The target is a polymerase nucleotidyl transferase domain-containing protein.

Target sequence: MIDQEIVNRTIPILKSYGVARASIFGSFVRGEQTPKSDIDLLIQPPLGMTLFGLGGLCSDLEDALHRPVDLVQYDFIKPSLRKTIMNEKIDIL

Starting nanobody, numbered sequentially along the chain: QVQLVESGGGLVQAGGSLRLSCAASGFTFRRYIMGWYRQAPGKEREFVAAIGRSGGYEYYADSVKGRFTISRDNAKNTVYLQMNSLKPEDTAVYYCAVWSLSSLRSGTGPDYWGQGTQVTVSS

Modelled complex:
């Protein structure tokens, strides 16, 4: 089960950057996280988001969640991982 | 000490292809955003492409979209730039670039640069 505190902290930051679609996946969804685990987050960035905008979003998320965040755009999921990620993801926005 | 060593540059005819590589050492490669810039003679260094830490996003300059593909292999600490349909306008020194998350946030530019590799596209 996903920690609701993670979801509650993540959603306002995503909205402040104009992100309207997002999901959590990976070890935090499976309950297999360690102290070193990244939070894996799928996002659909708004049209026109720059590399620097994405950097700012990621930085703000890491500050709020106190751990590394790995951002993956839905269109850029590695093909070898797509089935697993799409089966396990939990939509949060 | 951070080291970025580009390779794969050379002379190629217009319409041809080249694949650049950048071997990285001296930092935790998987934690950094990697990319490429280029600099033609008499011009400022310009952004070409960037790739996220896990490869979960890619960004391209408009001038190269559809022709260039960035990729990375975190097991080999290497970032690549596949350049297809090359044009004389692509002639430049190509630099491997590294951003921390903080340097992306601040917009100050890459933390580290490679030495560059020359790409020359003849007509």
């Amino acid at each position: 089960m996903i920690d609701q505190e993670i979801v509650n902290r993540t959603i306002p930051i995503l909205k402040s950057y104009g992100v309207a679609r997002a999901s959590i996946f990976g070890s935090f969804v499976r309950g297999e996280q360690t102290p070193k685990s990244d939070i894996d987050l799928l996002i659909q960035p708004p049209l026109g988001m720059t590399l620097f905008g994405l950097g700012g979003l990621c930085s703000d998320l890491e500050d709020a969640l106190h751990r590394p965040v790995d951002l993956v755009q839905y269109d850029f999921i590695k093909p070898s991982l797509r089935k697993t990620i799409m089966n396990e993801k939990i939509d949060i926005l | 000490q951070v080291q970025l060593v580009e390779s794969g540059g050379g002379l190629v005819q217009a319409g041809g292809s080249l694949r650049l590589s950048c071997a990285a050492s001296g930092f935790t490669f998987r934690r950094y955003i990697m990319g490429w810039y280029r600099q033609a003679p008499g011009k400022e260094r310009e952004f070409v492409a960037a790739i996220g830490r896990s490869g979960g996003y890619e960004y391209y300059a408009d001038s190269v979209k559809g022709r260039f593909t960035i990729s990375r292999d975190n097991a080999k600490n290497t970032v690549y730039l596949q350049m297809n349909s090359l044009k004389p306008e692509d002639t430049a020194v190509y630099y491997c670039a590294v951003w921390s998350l903080s340097s992306l946030r601040s917009g100050t530019g890459p933390d580290y640069w490679g030495q560059g590799t020359q790409v020359t596209v003849s007509s």

All structures and binding effects described here are computed predictions, not measurements.

## Design 1: p.Tyr57Leu, p.Tyr59His, p.Leu101Arg

In the binder's CDR2, Tyr57 lies against target Leu51, Leu54, Leu71 and Gln73, and Tyr59 against target Thr50, Leu51 and Leu54. In CDR3, Leu101 touches target Cys58. With these changes, the modelled complex seems far more loosely bound. No reliable pose emerges, possibly because smaller side chains cover the target's leucines poorly. The starting nanobody remains the parent sequence.

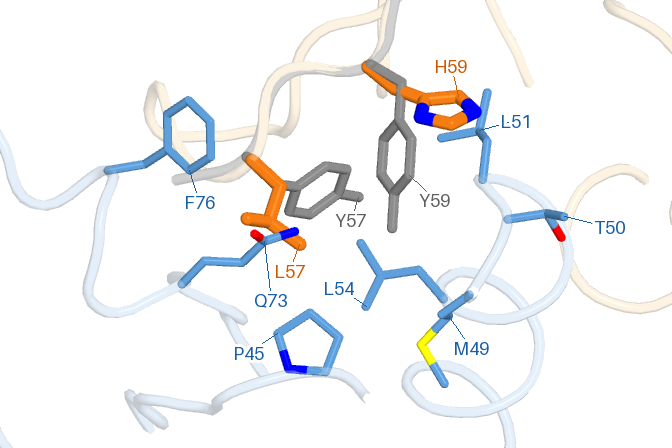
Changes p.Tyr57Leu and p.Tyr59His overlaid on the parent pose, with old side chains gray, new ones orange and target residues, including Leu51, Leu54 and Gln73, blue. In every panel, a dashed line is a polar contact in that particular model; the description keeps to bonds found in a majority of the models.

## Design 2: p.Tyr59Arg, p.Trp99Phe

Binder Tyr59 rests on target Thr50, Leu51 and Leu54, while Trp99 in CDR3 has no steady partner. If both changes are made, predicted binding is much better, and this becomes the parent sequence.

Arg59 still touches both leucines and adds hydrogen bonds to target Gln73 and the Met49 backbone, while Phe99 reaches target Leu51. Arginine plausibly fits because its long stem covers nonpolar surface as its tip donates hydrogen bonds, though either change could drive the gain.

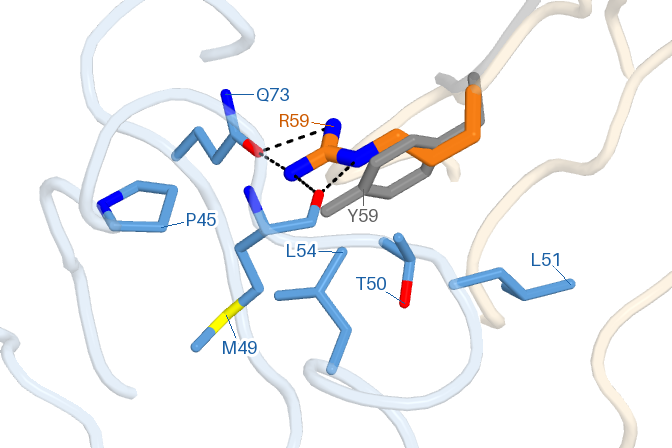
Change p.Tyr59Arg beside target Met49, Leu51, Leu54 and Gln73.

## Design 3: p.Arg53Leu, p.Gly56Ser, p.Tyr57Ser

In CDR2, Arg53 forms a salt bridge with target Glu62 and a hydrogen bond to the Val69 backbone. Binder Gly56 bonds backbone to backbone with target Gln73, and binder Tyr57 contacts target Leu54, Leu71 and Gln73. Given these changes, predicted binding drops steeply. The binder cannot be placed reliably, perhaps because it loses a charge pair and an aromatic surface together.

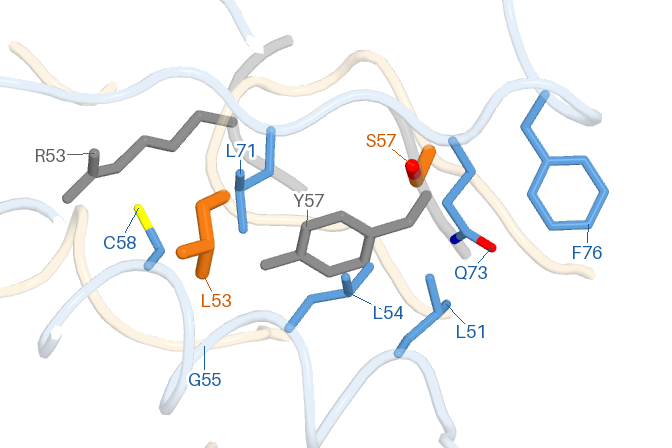
Changes p.Arg53Leu and p.Tyr57Ser near target Leu54, Cys58, Leu71 and Gln73.

## Design 4: p.Tyr57Phe, p.Leu101Arg

Binder Tyr57 contacts target Leu54, Leu71 and Gln73, and binder Leu101 meets target Cys58 and Ser59. With this pair included, the binder is expected to track the parent sequence closely, so neither change is kept.

Phe57 loses the Leu71 contact. Arg101 forms salt bridges with target Glu62 and Asp63, and binder Arg30 gains one with target Asp38, but binder Arg105 leaves target Gly56. Gains and losses may cancel.

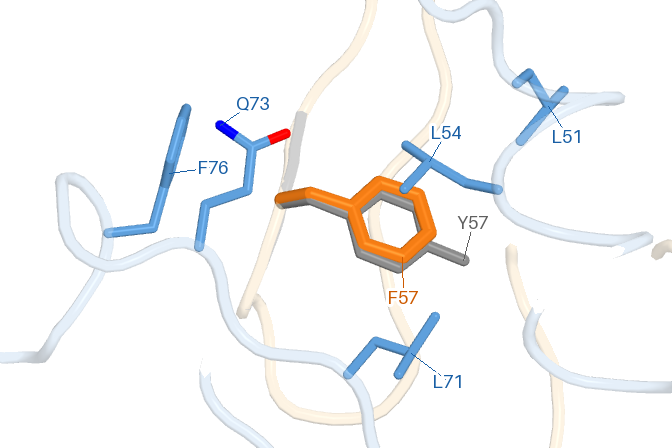
Change p.Tyr57Phe among target Leu51, Leu54, Leu71 and Gln73.

## Design 5: p.Ala50Met, p.Arg59Asn

Ala50 in CDR2 touches target Leu51, and binder Arg59 spans target Met49, Leu51, Leu54 and Gln73. The predicted effect of this variant is to reduce binding greatly, leaving no trustworthy pose. Methionine may crowd Leu51, and asparagine is probably too short to reach arginine's partners.

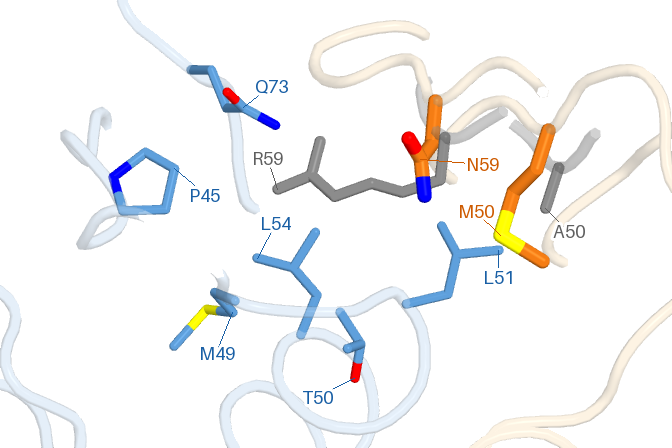
Changes p.Arg59Asn and p.Ala50Met near target Met49, Leu51 and Gln73.

## Design 6: p.Ala50Gly, p.Arg53Lys, p.Leu101Arg

Binder Ala50 touches target Leu51, binder Arg53 engages target Glu62 and Val69, and binder Leu101 meets target Cys58 and Ser59. Per the model, these changes probably enhance recognition of the target, and all three enter the parent sequence.

Lys53 preserves arginine's interactions, while Arg101 pairs with target Glu62 and Asp63 and bonds to the Ser59 backbone. Gly50 only grazes target Leu51, which gains binder Ile33 and Tyr57 as neighbours and loses Leu104. Binder Arg30 again reaches target Asp38. Positive charge should suit this acidic stretch of helix, but Design 4 also carries Arg101 without a predicted gain, so the accompanying changes likely matter.

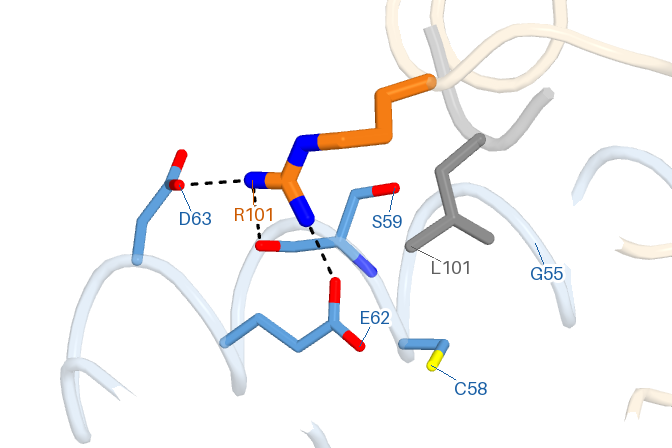
Change p.Leu101Arg beside target Cys58, Ser59, Glu62 and Asp63.

## Design 7: p.Ser54Ile, p.Arg59Gln, p.Arg105Leu

Ser54 in CDR2 hydrogen-bonds to target Asp70, and binder Arg59 to target Met49 and Gln73. Arg105 in CDR3 engages target Ser59, Asp60 and Asp63. With these replaced, the computed complex seems much more loosely bound and has no dependable geometry. Stripping polar interactions from several sites at once is a plausible cause.

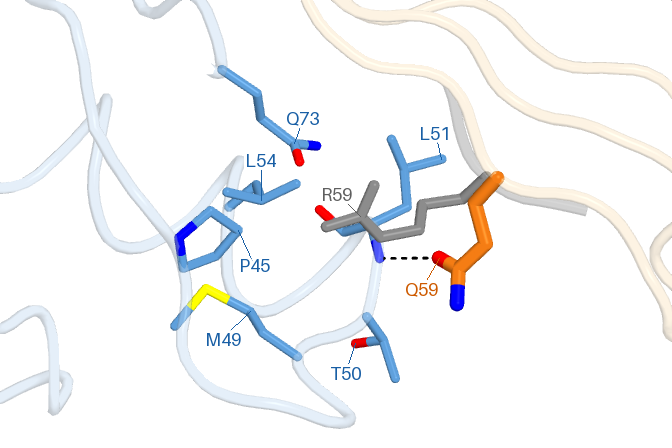
Change p.Arg59Gln near target Met49, Leu51 and Gln73.

## Design 8: p.Ser54Gly, p.Tyr57Gly, p.Phe99Trp

Binder Ser54 bonds to target Asp70, binder Tyr57 covers the target's leucine patch, and binder Phe99 touches target Leu51 and Phe52. If these changes are made, binding is predicted to be far poorer. No convincing pose results. The glycines remove contacting side chains and may loosen CDR2, while tryptophan had no steady contact in the starting nanobody.

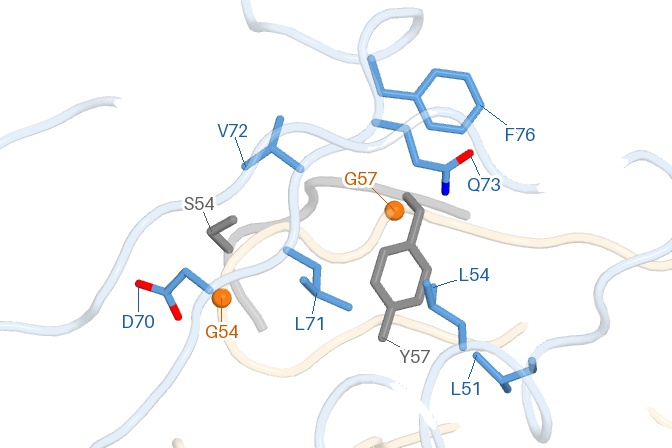
Changes p.Tyr57Gly and p.Ser54Gly near target Leu54, Asp70, Leu71 and Gln73.

## Design 9: p.Tyr57Phe, p.Glu58Pro, p.Phe99Glu

Binder Tyr57 sits on the leucine patch, its neighbour Glu58 on target Phe76, and binder Phe99 on target Leu51 and Phe52. Given this trio, computed binding falls sharply, and the binder's placement is uncertain. Phe57 is tolerated in Design 4, so likelier causes are proline distorting the backbone or glutamate bringing charge onto nonpolar surface.

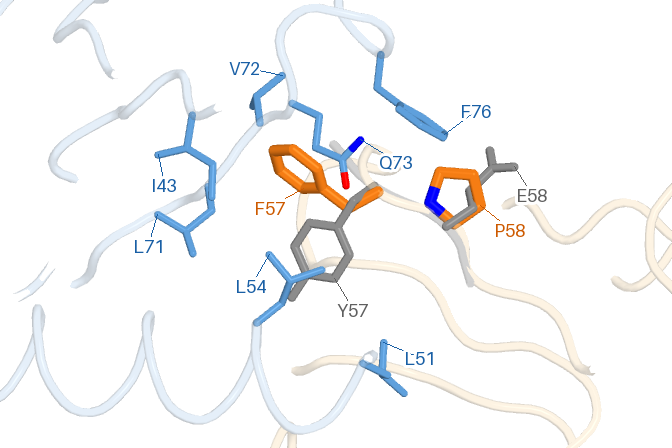
Changes p.Tyr57Phe and p.Glu58Pro overlaid on the parent pose near target Leu54, Gln73 and Phe76.

## Design 10: p.Arg30Lys, p.Arg101Tyr

Arg30 in CDR1 pairs with target Asp38, and binder Arg101 engages target Ser59, Glu62 and Asp63. As long as both changes are included, the binder is expected to underperform the parent sequence.

Lys30 finds no lasting partner, and Tyr101 touches Ser59 and Glu62 but cannot form salt bridges. Binder Arg105 also loses target Ser59. Reduced charge pairing probably explains the decline.

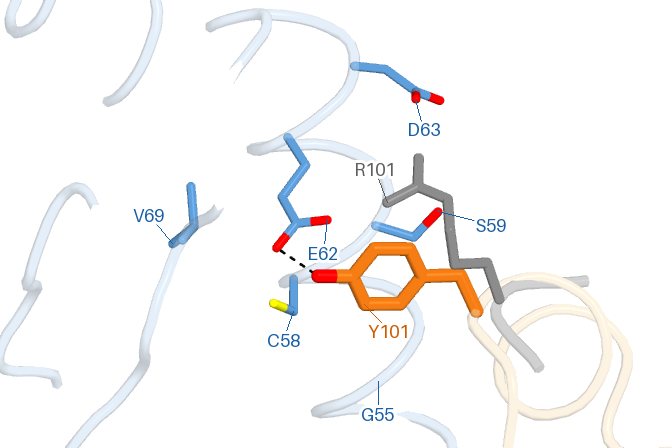
Change p.Arg101Tyr beside target Ser59, Glu62 and Asp63.

## Design 11: p.Tyr57Phe, p.Leu104Phe

Binder Tyr57 contacts target Leu51, Leu54, Leu71 and Gln73, while Leu104 in CDR3 lies against target Phe52 and Gly55. What this variant does to predicted binding is improve it, making it the parent sequence.

Both phenylalanines keep those partners. Binder Arg59 regains target Leu54, although binder Arg101 and Arg105 lose hydrogen bonds to target Ser59. These contacts do not clearly explain the gain. One possibility is that a flat ring at 104 better fills the space over the target's glycine.

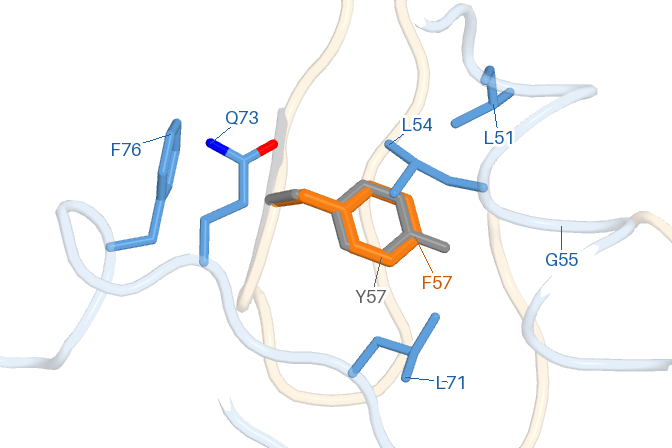
Change p.Tyr57Phe among target Leu51, Leu54, Leu71 and Gln73.

## Design 12: p.Gly56Ile, p.Arg101Phe

Binder Gly56 makes the backbone bond to target Gln73, and binder Arg101 pairs with target Glu62 and Asp63. Per the model, these changes probably impair recognition severely. No credible pose is found. Branched isoleucine may disfavor the loop shape glycine allows, and phenylalanine offers the acids no counter-charge.

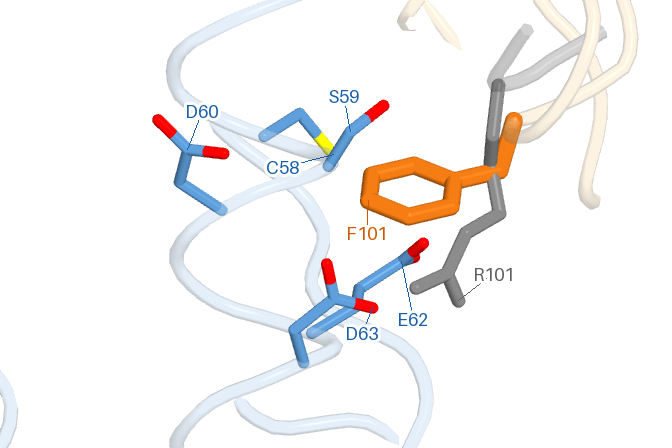
Change p.Arg101Phe overlaid on the parent pose near target Ser59, Glu62 and Asp63.

## Design 13: p.Gly50Leu, p.Arg59His, p.Arg105Pro

Binder Gly50 grazes target Leu51, binder Arg59 links target Met49 and Gln73, and binder Arg105 pairs with target Asp60 and Asp63. With these changes, the modelled complex seems far looser, and its arrangement is unresolved. As in Design 5, added bulk at 50 accompanies a shorter residue at 59. Either could hurt, as could proline in CDR3.

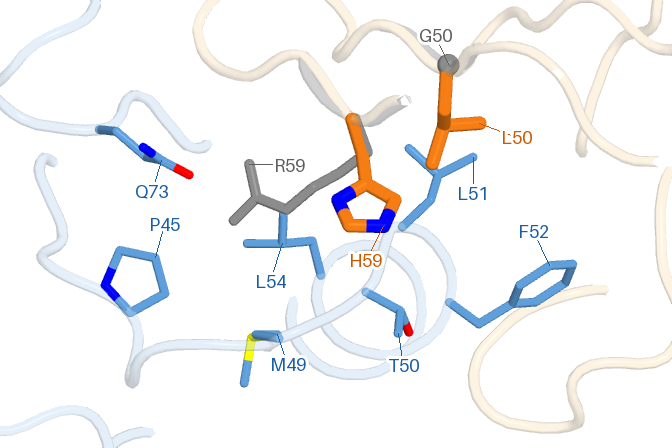
Changes p.Arg59His and p.Gly50Leu overlaid on the parent pose near target Met49, Leu51 and Gln73.

## Design 14: p.Arg59Tyr, p.Phe104Leu

Binder Arg59 bonds to target Met49 and Gln73, and binder Phe104 covers target Phe52 and Gly55. If both revert to their starting residues, predicted binding is much poorer.

Leu104 keeps the same partners. Tyr59 retains the Met49 bond and lies along target Thr50, Leu51 and Leu54, but misses Gln73. Losing that link, or arginine's charge, may outweigh the hydrogen bonds that binder Arg101 and Arg105 regain to target Ser59.

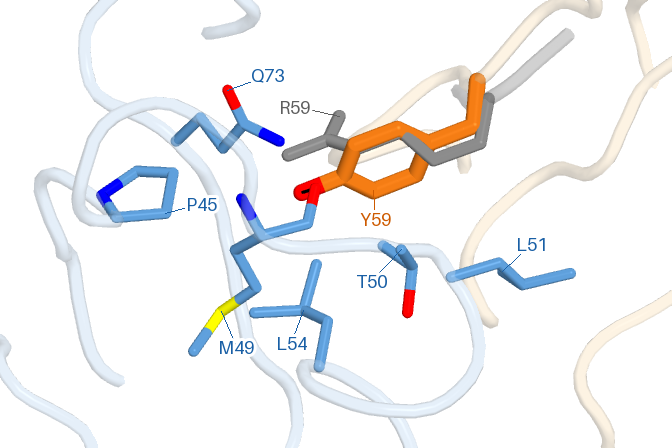
Change p.Arg59Tyr beside target Met49, Thr50, Leu51 and Gln73.

## Design 15: p.Lys53Arg, p.Arg59Tyr

Binder Lys53 engages target Glu62 and Val69, while binder Arg59 spans target Met49, Leu51, Leu54 and Gln73. Given these reversions, modelled binding drops a long way.

Arg53 reproduces lysine's interactions, but Tyr59 touches only target Thr50 and Leu51. Binder Arg31 also loses its salt bridge to target Asp38, and binder Phe57 leaves target Leu71. Together with Designs 2 and 14, this points to Arg59 as important, although no design changes it alone.

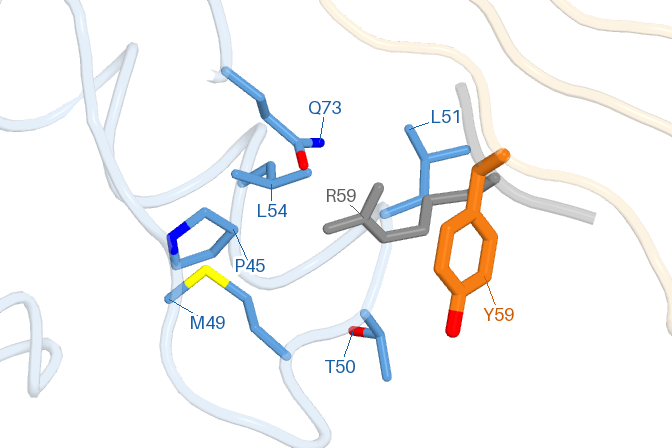
Change p.Arg59Tyr near target Thr50, Leu51, Leu54 and Gln73.

## Design 16: p.Ile33Val, p.Ser54Asp

Ile33 in CDR1 touches target Leu51, and binder Ser54 bonds to target Asp70 through both backbone and side chain. With this pair included, the binder is expected to fall short of the parent sequence. Val33 still reaches Leu51, but Asp54 loses the hydrogen bonds and puts a negative charge beside Asp70, making repulsion the likelier cause.

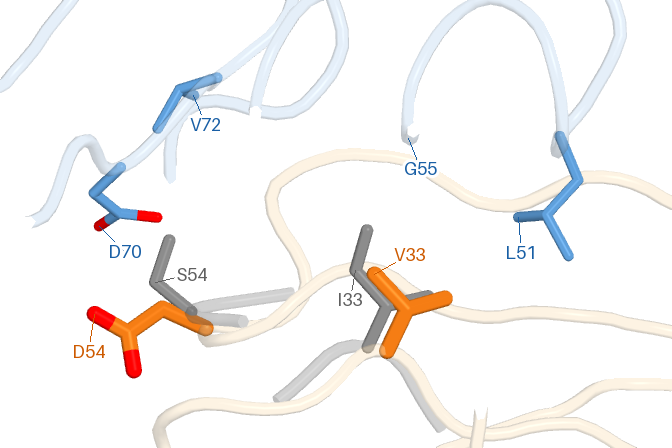
Changes p.Ser54Asp and p.Ile33Val near target Asp70 and Leu51.

## Design 17: p.Ser103Asp, p.Arg105Leu

In CDR3, Ser103 only brushes target Phe52, while Arg105 pairs with target Asp60 and Asp63. This variant does essentially nothing to predicted binding, and the parent sequence stays.

Asp103 remains peripheral, and Leu105 hardly reaches Asp60. The lost salt bridges seem dispensable, perhaps because water competes for them and binder Arg101 already serves Asp63.

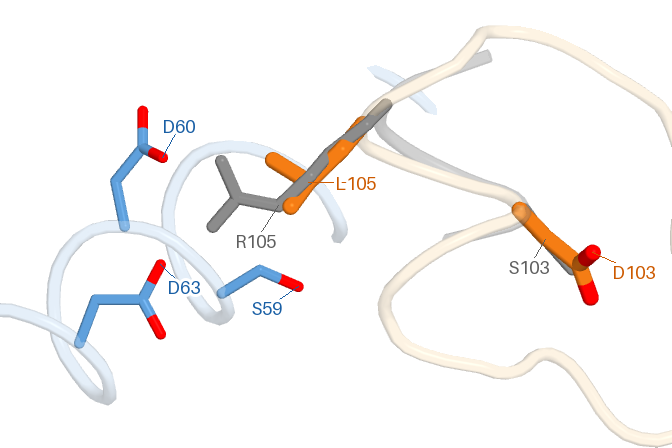
Changes p.Arg105Leu and p.Ser103Asp with target Ser59, Asp60 and Asp63.

## Design 18: p.Arg31Glu, p.Gly55Ala

Arg31 in CDR1 pairs with target Asp38, bonds to the Lys36 backbone and rests on Pro68. Binder Gly55 in CDR2 skims target Phe76. Per the model, these changes probably impair recognition greatly, with no settled pose. Glutamate would likely repel Asp38, and alanine may strain the CDR2 turn.

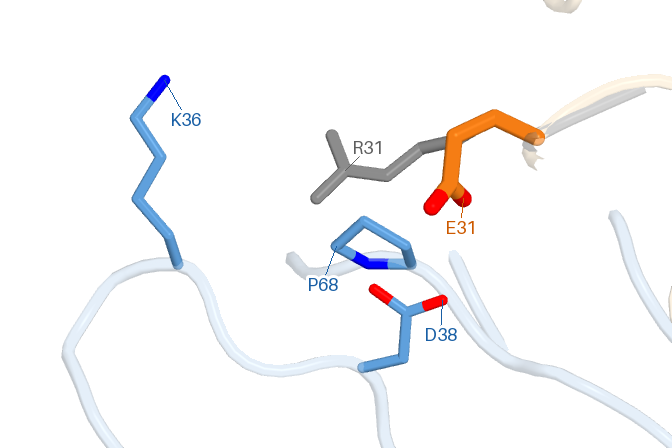
Change p.Arg31Glu overlaid on the parent pose near target Lys36, Asp38 and Pro68.

## What this target wants

Design 11 is the best overall and is predicted to bind far better than the starting nanobody. It carries p.Ala50Gly, p.Arg53Lys, p.Tyr57Phe, p.Tyr59Arg, p.Trp99Phe, p.Leu101Arg and p.Leu104Phe.

Final sequence: QVQLVESGGGLVQAGGSLRLSCAASGFTFRRYIMGWYRQAPGKEREFVAGIGKSGGFERYADSVKGRFTISRDNAKNTVYLQMNSLKPEDTAVYYCAVFSRSSFRSGTGPDYWGQGTQVTVSS

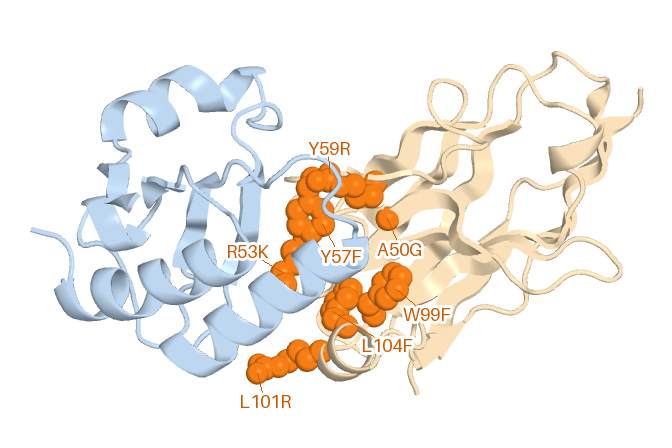
The final complex, with the target pale blue, the binder pale orange and side chains that differ from the start as orange spheres.

The predictions favor nonpolar cover for target Leu51, Phe52, Leu54 and Leu71, supplied by binder Ile33, Phe47 and aromatic rings at 57, 99 and 104. Beside that patch, the most consistent preference is for binder Arg59, which lies across the leucines and hydrogen-bonds to target Met49 and Gln73.

Around this core, they favor positive side chains facing the target's acids: binder 30 and 31 toward Asp38, 53 toward Glu62, and 101 toward Glu62 and Asp63. A small, neutral hydrogen-bond donor at binder 54 appears to suit target Asp70, while binder 103 and 105 look tolerant.

Because the changes come in groups, advice on single positions is inference. With that caveat, the predictions disfavor negative charge at binder 31, 54 or 99, bulk at 50 or 56, proline at 58, losing the ring at 57 and replacing Arg59.